# Fitting a nanobody to translation initiation factor 1A

The starting design is a 119-residue nanobody that sits against translation initiation factor 1A using all three CDR loops and part of its framework. All structures here are computer models, and the effects on binding are predicted from them, not measured.

Target: MKYQPRNTGDEEQVQRTRTPQKGEVLGVVDQMLGAGRMKVRCTDGKERICSVPGKFKRRLWIKMGMVVLVEPWELKGDERGNIIYRYSRAQTKWLIDNGYMTL

Starting nanobody: EVQLVESGGGVVQPGGSLRLSCAASGFTISRSLMYWYRQAAGIERELIASIGVNGKTTYVDSVKGRFTISRDNSENTMYLQMNSLRAEDTGLYYCAALLDRGRPYSFYWGQGTLVTVSS

A model of the two together, with the target as the first chain:
């Protein structure tokens, strides 16, 4: 188990920061709820209870205050979502500076 | 430390106007992502307007064309000009800022100012 993906995204990826696609929304992790669940305050004005899908679990370590990319669920999508990407501090500053964290 | 203080709320007739103010201290609003939320009785807060670092303003459909968000960097104050007010605009209005204070980012809230639209 010595080979883990290494992501040094800050240096190389600020200019290529992933932006939301159709059906995706940005949010800020506002509270850790336990049991792998987090309350995320999303840029569409909704609060969602979100979790990291199993396929991303080993790559996505989420802490309060991080900006994340949320894929709302097909059912109850205004209330629930999947966290599918985490932004570095530098990527988050880029998103804010470029207007992606507004409505 | 970080403080947001809303003012300008009051009672107004339908069709009337109000200007809300959000005085900020402990940070510089010109470099901050700022929002207006409102909360009607029995409902969760809803985001209604935002202003980005680059000055871009955005609004939810229910207020677009009637509400204007702006800021005065010299007074470190954000405003919400509310025109053509309707009964459904009644609620507690909050300003908010998204700030990096050592927990990459967190929302900071004012205490709110009450707007009542009634005849």
């Amino acid at each position: 188990m010595k080979y883990q993906p290494r992501n040094t995204g800050d240096e190389e990826q600020v200019q290529r920061t992933r932006t939301p696609q159709k059906g995706e929304v940005l949010g800020v992790v506002d509270q850790m709820l336990g049991a792998g669940r987090m309350k995320v305050r999303c840029t569409d004005g909704k609060e969602r209870i979100c979790s990291v899908p199993g396929k991303f679990k080993r790559r996505l370590w989420i802490k309060m205050g991080m900006v994340v990319l949320v894929e709302p669920w097909e059912l109850k999508g205004d209330e629930r979502g999947n966290i599918i990407y985490r932004y570095s501090r530098a990527q988050t500053k880029w998103l804010i500076d470029n207007g992606y964290m507004t409505l | 430390e970080v403080q947001l203080v809303e003012s300008g709320g009051g009672v107004v007739q339908p069709g009337g106007s109000l200007r809300l103010s959000c005085a900020a201290s402990g940070f510089t609003i010109s470099r901050s992502l700022m929002y207006w939320y409102r909360q009607a009785a029995g409902i969760e807060r809803e985001l209604i307007a935002s202003i980005g670092v680059n000055g871009k303003t955005t609004y939810v459909d229910s207020v677009k064309g009637r509400f204007t968000i702006s800021r005065d960097n010299s007074e470190n104050t954000m405003y919400l000009q509310m025109n053509s007010l309707r009964a459904e605009d009644t609620g507690l209005y909050y300003c908010a800022a998204l700030l990096d204070r050592g927990r990459p980012y967190s929302f900071y809230w004012g205490q709110g100012t009450l707007v009542t639209v009634s005849s």

Numbering runs sequentially along each chain, without an antibody scheme. The binder's Tyr35, Ser50 and Thr58 hydrogen-bond to the backbone of the target's C-terminal tail, which ends at Leu103. Binder Leu33 and Tyr105 cover Ile96 on a target helix, while binder Leu98 and Phe107 cover Val28 on a target strand.

Each candidate makes one or more swaps in the parent sequence, the best nanobody so far.

## 1. Arg103Leu

What does Arg103Leu do by removing a charge from CDR3? It is predicted to be harmless. Arginine has no steady partner, whereas leucine rests against target Arg89 and binder Pro104 gains contact with target Met64. These additions bring no clear advantage, so the parent sequence stays.

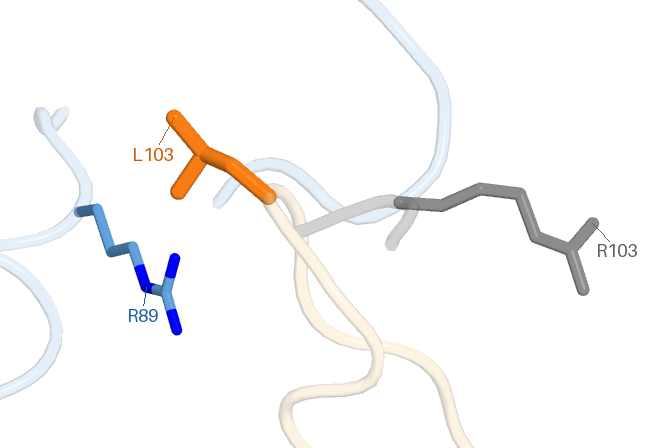
Arg103Leu near target Arg89, overlaid on the new pose, with the old side chain gray, the new one orange and target residues blue. In every panel, a dashed line is a polar contact in that particular model; some don't hold up in repeat predictions, and the text doesn't count them.

## 2. Tyr35Arg

Can Tyr35Arg substitute a flexible, charged chain for a CDR1 ring? Predicted affinity decreases sharply, and tyrosine stays. It hydrogen-bonds to the backbone of target Met101; with arginine, the nanobody cannot be placed reliably. The rigid ring may position that bond in a way arginine cannot.

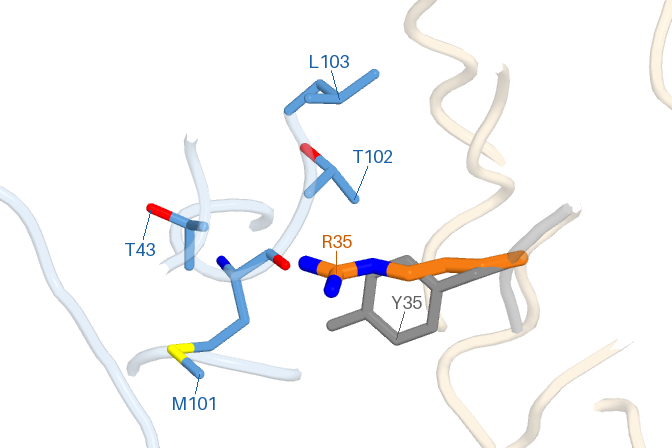
Tyr35Arg overlaid on the earlier pose, near target Thr43, Met101, Thr102 and Leu103.

## 3. Ser50Tyr

How does Ser50Tyr fare, adding a ring to CDR2? The candidate is predicted to bind far worse and is dropped. Serine lies against target Thr102 and hydrogen-bonds to the backbone of target Leu103. Tyrosine yields no dependable arrangement, perhaps because it crowds the tail.

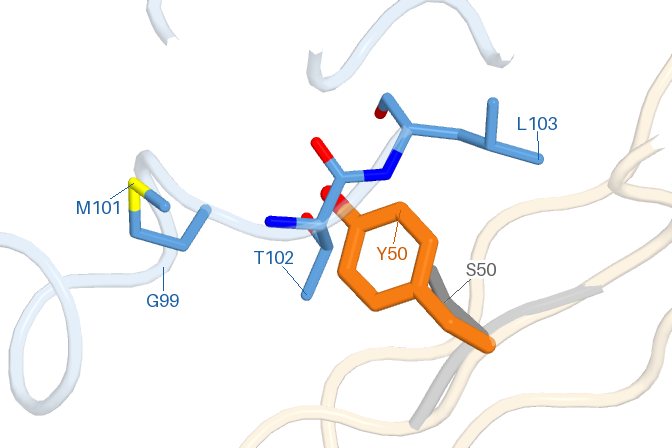
Ser50Tyr overlaid on the earlier pose, near target Gly99, Met101, Thr102 and Leu103.

## 4. Ser50Val

What about Ser50Val, compact and nonpolar? Predicted affinity is essentially unchanged, so serine remains. Valine contacts target Thr102 and Leu103, but serine's hydrogen bond disappears, as do the tail contacts of binder Tyr35 and Val60. New nonpolar contact may offset those losses.

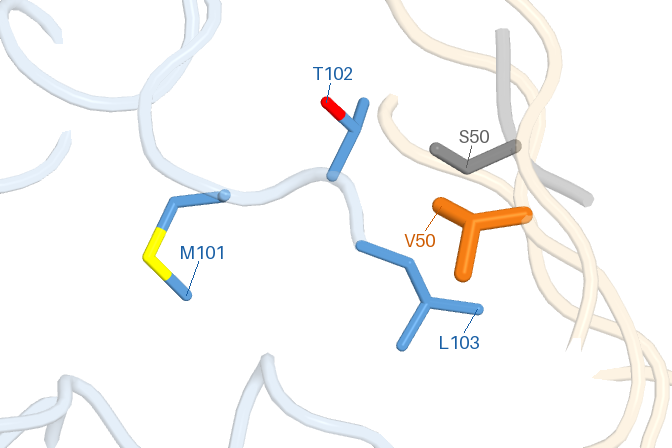
Ser50Val beside target Met101, Thr102 and Leu103.

## 5. Lys56Thr

Does shortening a CDR2 side chain with Lys56Thr matter? The candidate is expected to bind about as well, and lysine stays. Lysine only grazes target Gly99 and Thr102, and threonine finds no lasting partner, so little seems to be at stake.

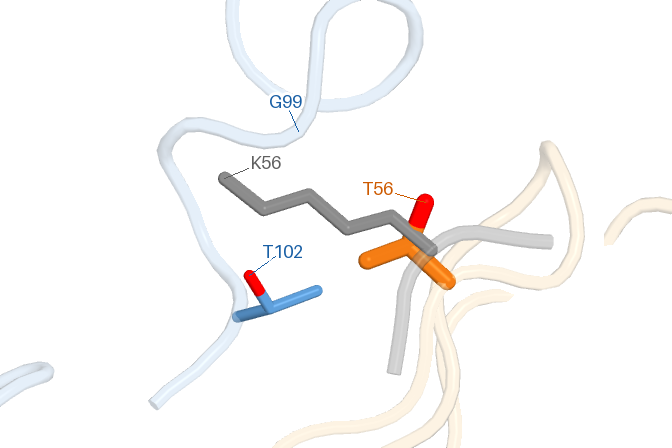
Lys56Thr near target Gly99 and Thr102.

## 6. Thr58Gly

What happens when Thr58Gly removes a CDR2 side chain altogether? Predicted affinity increases, and this becomes the parent sequence. Threonine leans on target Leu103 and hydrogen-bonds to its backbone, while glycine hardly reaches it. However, binder Lys56 gains a hydrogen bond to the backbone of target Gly99. Extra room or flexibility may let CDR2 and the tail settle together.

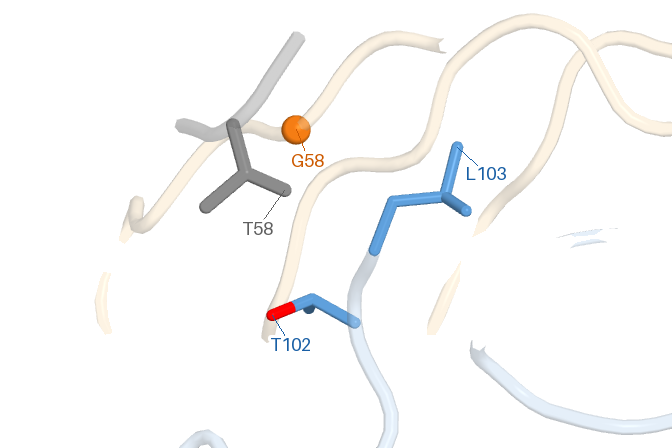
Thr58Gly beside target Thr102 and Leu103.

## 7. Gly58Tyr

And if Gly58Tyr puts a ring in that space? It is predicted to destabilize the complex greatly, so glycine stays. Tyrosine adds contact with target Thr102 and Leu103, but its neighbors pay: binder Ser50, Lys56 and Val60 lose their interactions with target Thr102, Gly99 and Leu103, respectively. Bulk here apparently disturbs the surrounding fit.

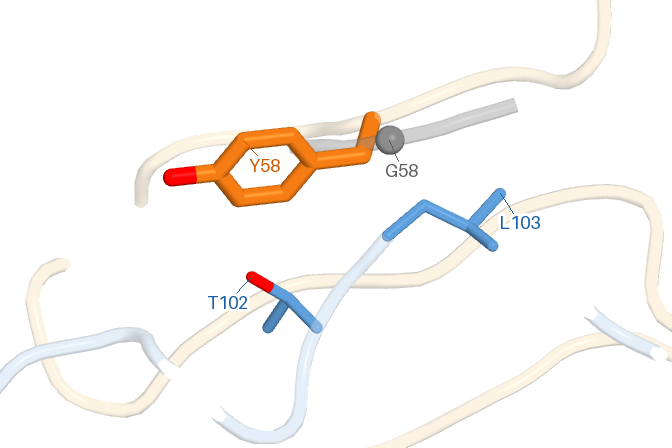
Gly58Tyr beside target Thr102 and Leu103.

## 8. Leu33Ala

How does trimming CDR1 with Leu33Ala turn out? The candidate is expected to be a stronger binder and is carried forward. Leucine presses against target Ile96 and Met101, which alanine only brushes. In exchange, binder Val53 reaches target Ile96 and Asp97, and binder Leu98 also reaches Ile96. A smaller residue may let the target helix approach more closely.

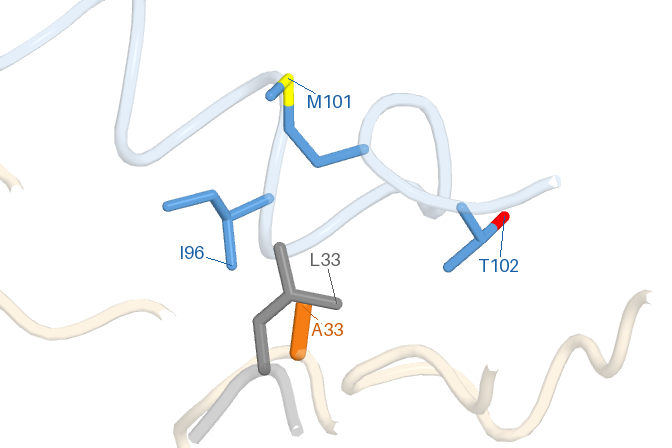
Leu33Ala near target Ile96, Met101 and Thr102.

## 9. Val53Pro

What comes of constraining the CDR2 backbone with Val53Pro? Predicted affinity holds about level, and valine remains. Both residues meet target Ile96 and Asp97, suggesting that proline's compact ring offers the helix a similar nonpolar surface.

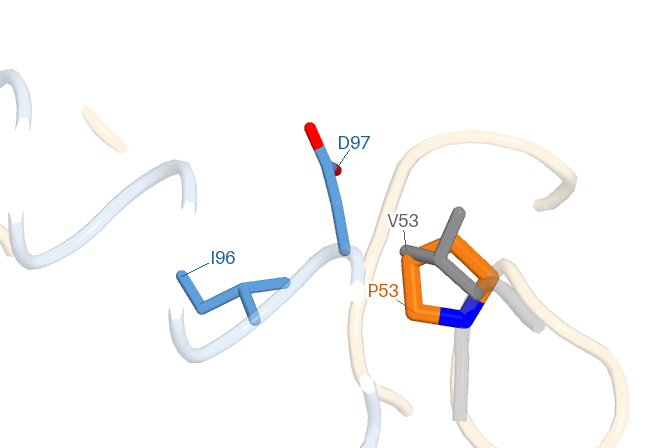
Val53Pro beside target Ile96 and Asp97.

## 10. Ser50Trp, Asp100Gln and Pro104Ser

How does Ser50Trp in CDR2 combine with Asp100Gln and Pro104Ser in CDR3? The set is predicted to be very harmful and is discarded. No trustworthy complex emerges. Tryptophan may crowd the tail that serine holds, glutamine lacks the charge for a salt bridge to target Arg89, and the proline against target Gly65 is gone. Their separate effects are unknown.

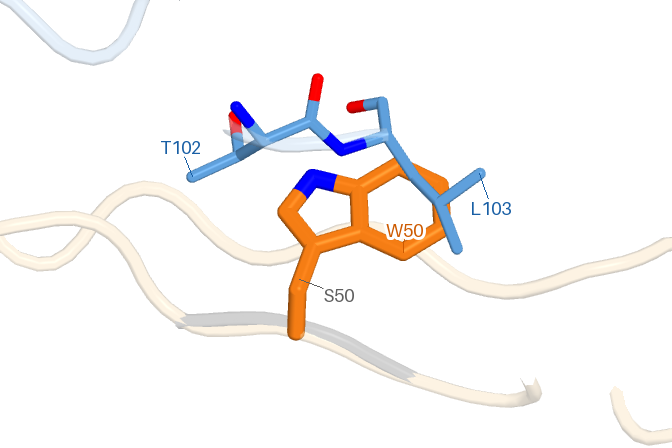
Ser50Trp overlaid on the earlier pose, near target Thr102 and Leu103.

## 11. Ser50Asn, Asn54Tyr and Gly102Trp

What if Ser50Asn and Asn54Tyr in CDR2 accompany Gly102Trp in CDR3? A much weaker binder is expected, leaving the parent sequence in place. There, Ser50 and Asn54 hydrogen-bond to the target backbone at Leu103 and Asn98, while binder Gly102 has no regular partner. Disturbing those bonds could matter, but the candidate's placement is too uncertain to tell.

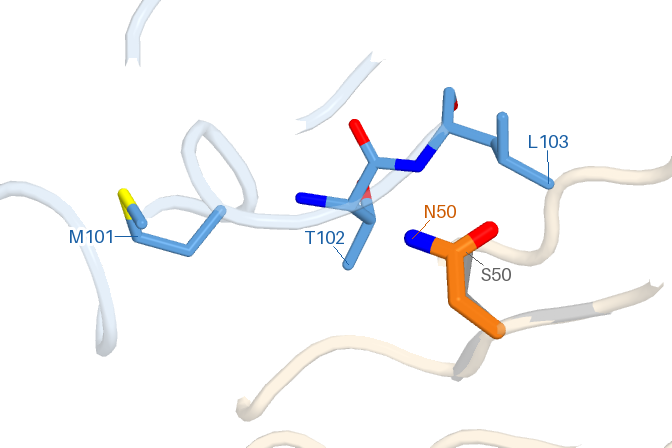
Ser50Asn overlaid on the earlier pose, near target Met101, Thr102 and Leu103.

## 12. Ser50Val, Leu98Tyr and Asp100Glu

How does Ser50Val do alongside the CDR3 swaps Leu98Tyr and Asp100Glu? Predicted affinity decreases steeply, and the set is dropped. The model finds no convincing placement. Valine was tolerated earlier, and glutamate keeps the charge that pairs with target Arg89. Suspicion therefore falls, without proof, on tyrosine, which may not fit leucine's nonpolar niche among target Val28, Ile96 and Met101.

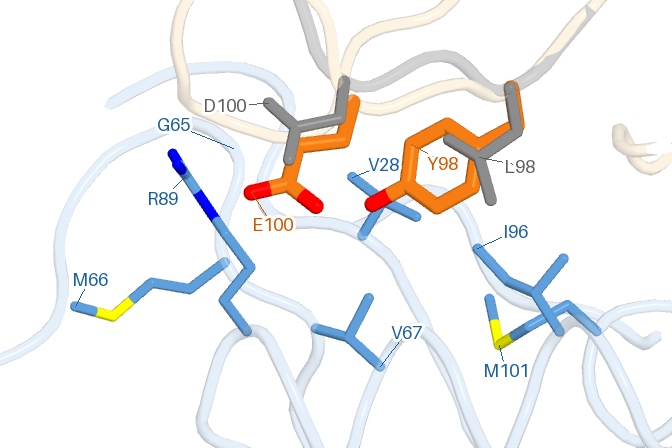
Leu98Tyr and Asp100Glu overlaid on the earlier pose, with target residues including Val28, Arg89, Ile96 and Met101.

## 13. Ala33Ser, Tyr59Lys and Tyr105Trp

What follows from one swap per loop, Ala33Ser, Tyr59Lys and Tyr105Trp? The candidate is predicted to bind far worse and is set aside. Binder Tyr105 shares a backbone hydrogen bond with target Gly65 and covers target Thr92 and Ile96; tryptophan merely skims target Arg41. The nanobody shifts, its positions 33 and 59 lose their faint contacts, and its Val60 leaves target Leu103. Losing the tyrosine anchor is a plausible cause, though no swap is isolated.

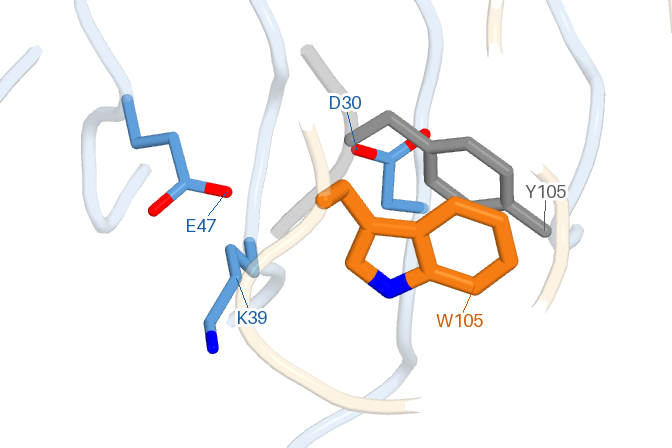
Tyr105Trp with the old binder overlaid on the new pose, near target Asp30, Lys39 and Glu47.

## 14. Val53Leu

What difference does one more carbon in CDR2 make, as in Val53Leu? It is predicted to be strongly harmful, so valine stays. Leucine meets target Ile96 and Asp97 just as valine does, and the contacts do not explain the drop.

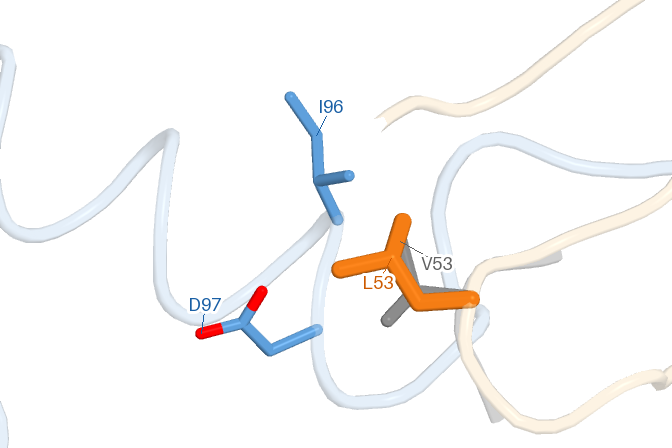
Val53Leu beside target Ile96 and Asp97.

## 15. Ser50Tyr

How does Ser50Tyr behave now that the binder carries Ala33 and Gly58? Again it is predicted to bind far worse, and serine remains. Serine's hold on target Thr102 and Leu103 gives way to an unreliable complex, suggesting that the smaller neighbors still leave no room for a ring.

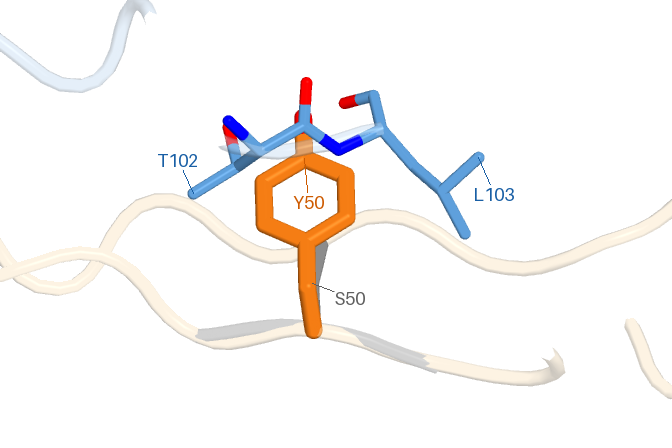
Ser50Tyr overlaid on the earlier pose, near target Thr102 and Leu103.

## 16. Gly58Thr, Asp100Glu and Arg103Gly

What if Gly58Thr restores the CDR2 threonine while Asp100Glu and Arg103Gly alter CDR3? Together they are predicted to destabilize the complex severely and are not kept. Threonine regains its contact and hydrogen bond with target Leu103, glutamate keeps the salt bridge to target Arg89, and glycine removes a positive charge near that arginine. These favorable-looking contacts leave the result unexplained, although glycine was already preferred at binder position 58.

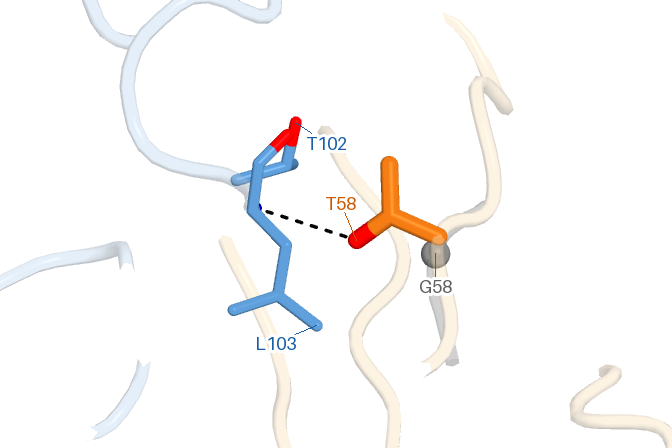
Gly58Thr beside target Thr102 and Leu103.

## 17. Ala33Val, Asp100Glu and Pro104Ala

Where does Ala33Val in CDR1 lead, joined by Asp100Glu and Pro104Ala in CDR3? The combination is predicted to be helpful and becomes the parent sequence. Valine rests on target Ile96 and Met101, which alanine scarcely reached. Glutamate preserves the bridge to target Arg89, and Ala104 trades proline's contact with target Gly65 for a light touch there and at Met64. Binder Asn54 gains contact with target Asn98, while binder Leu98 leaves target Ile96. Valine may be a useful intermediate size, but credit belongs to the whole set.

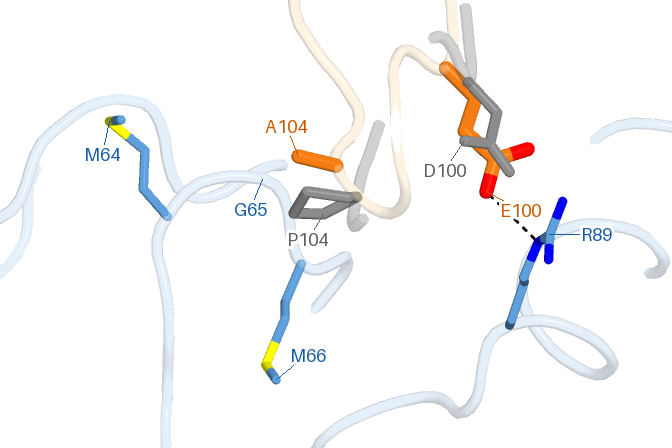
Pro104Ala and Asp100Glu near target Met64, Gly65, Met66 and Arg89.

## What this target wants

The best design is candidate 17, which differs from the start by Leu33Val, Thr58Gly, Asp100Glu and Pro104Ala. It is predicted to bind far better than the starting nanobody, with a confidently modelled interface.

Final nanobody: EVQLVESGGGVVQPGGSLRLSCAASGFTISRSVMYWYRQAAGIERELIASIGVNGKTGYVDSVKGRFTISRDNSENTMYLQMNSLRAEDTGLYYCAALLERGRAYSFYWGQGTLVTVSS

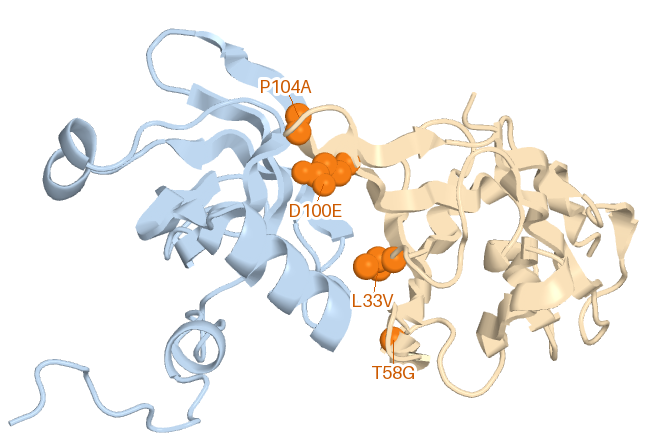
The final complex, with the target pale blue, the binder pale orange and side chains that differ from the start as orange spheres.

The predictions favor a binder that holds the target's C-terminal backbone through hydrogen bonds from Tyr35, Ser50, Asn54 and Lys56, while framework Leu47 and nearby Val60 flank target Leu103. Space seems important here: binder position 50 does best small, and 58 as glycine.

Against target Ile96, they favor compact nonpolar residues: alanine or valine at binder position 33, and valine or proline at 53. Binder Leu98, Tyr105, Phe107 and Trp109 supply larger nonpolar surfaces, and an acidic residue at 100 pairs with target Arg89, though none of these is tested alone.

They disfavor arginine at binder position 35, tyrosine at 50 or 58, and leucine at 53. On this target, an added contact appears worthwhile only if the surrounding fit survives it.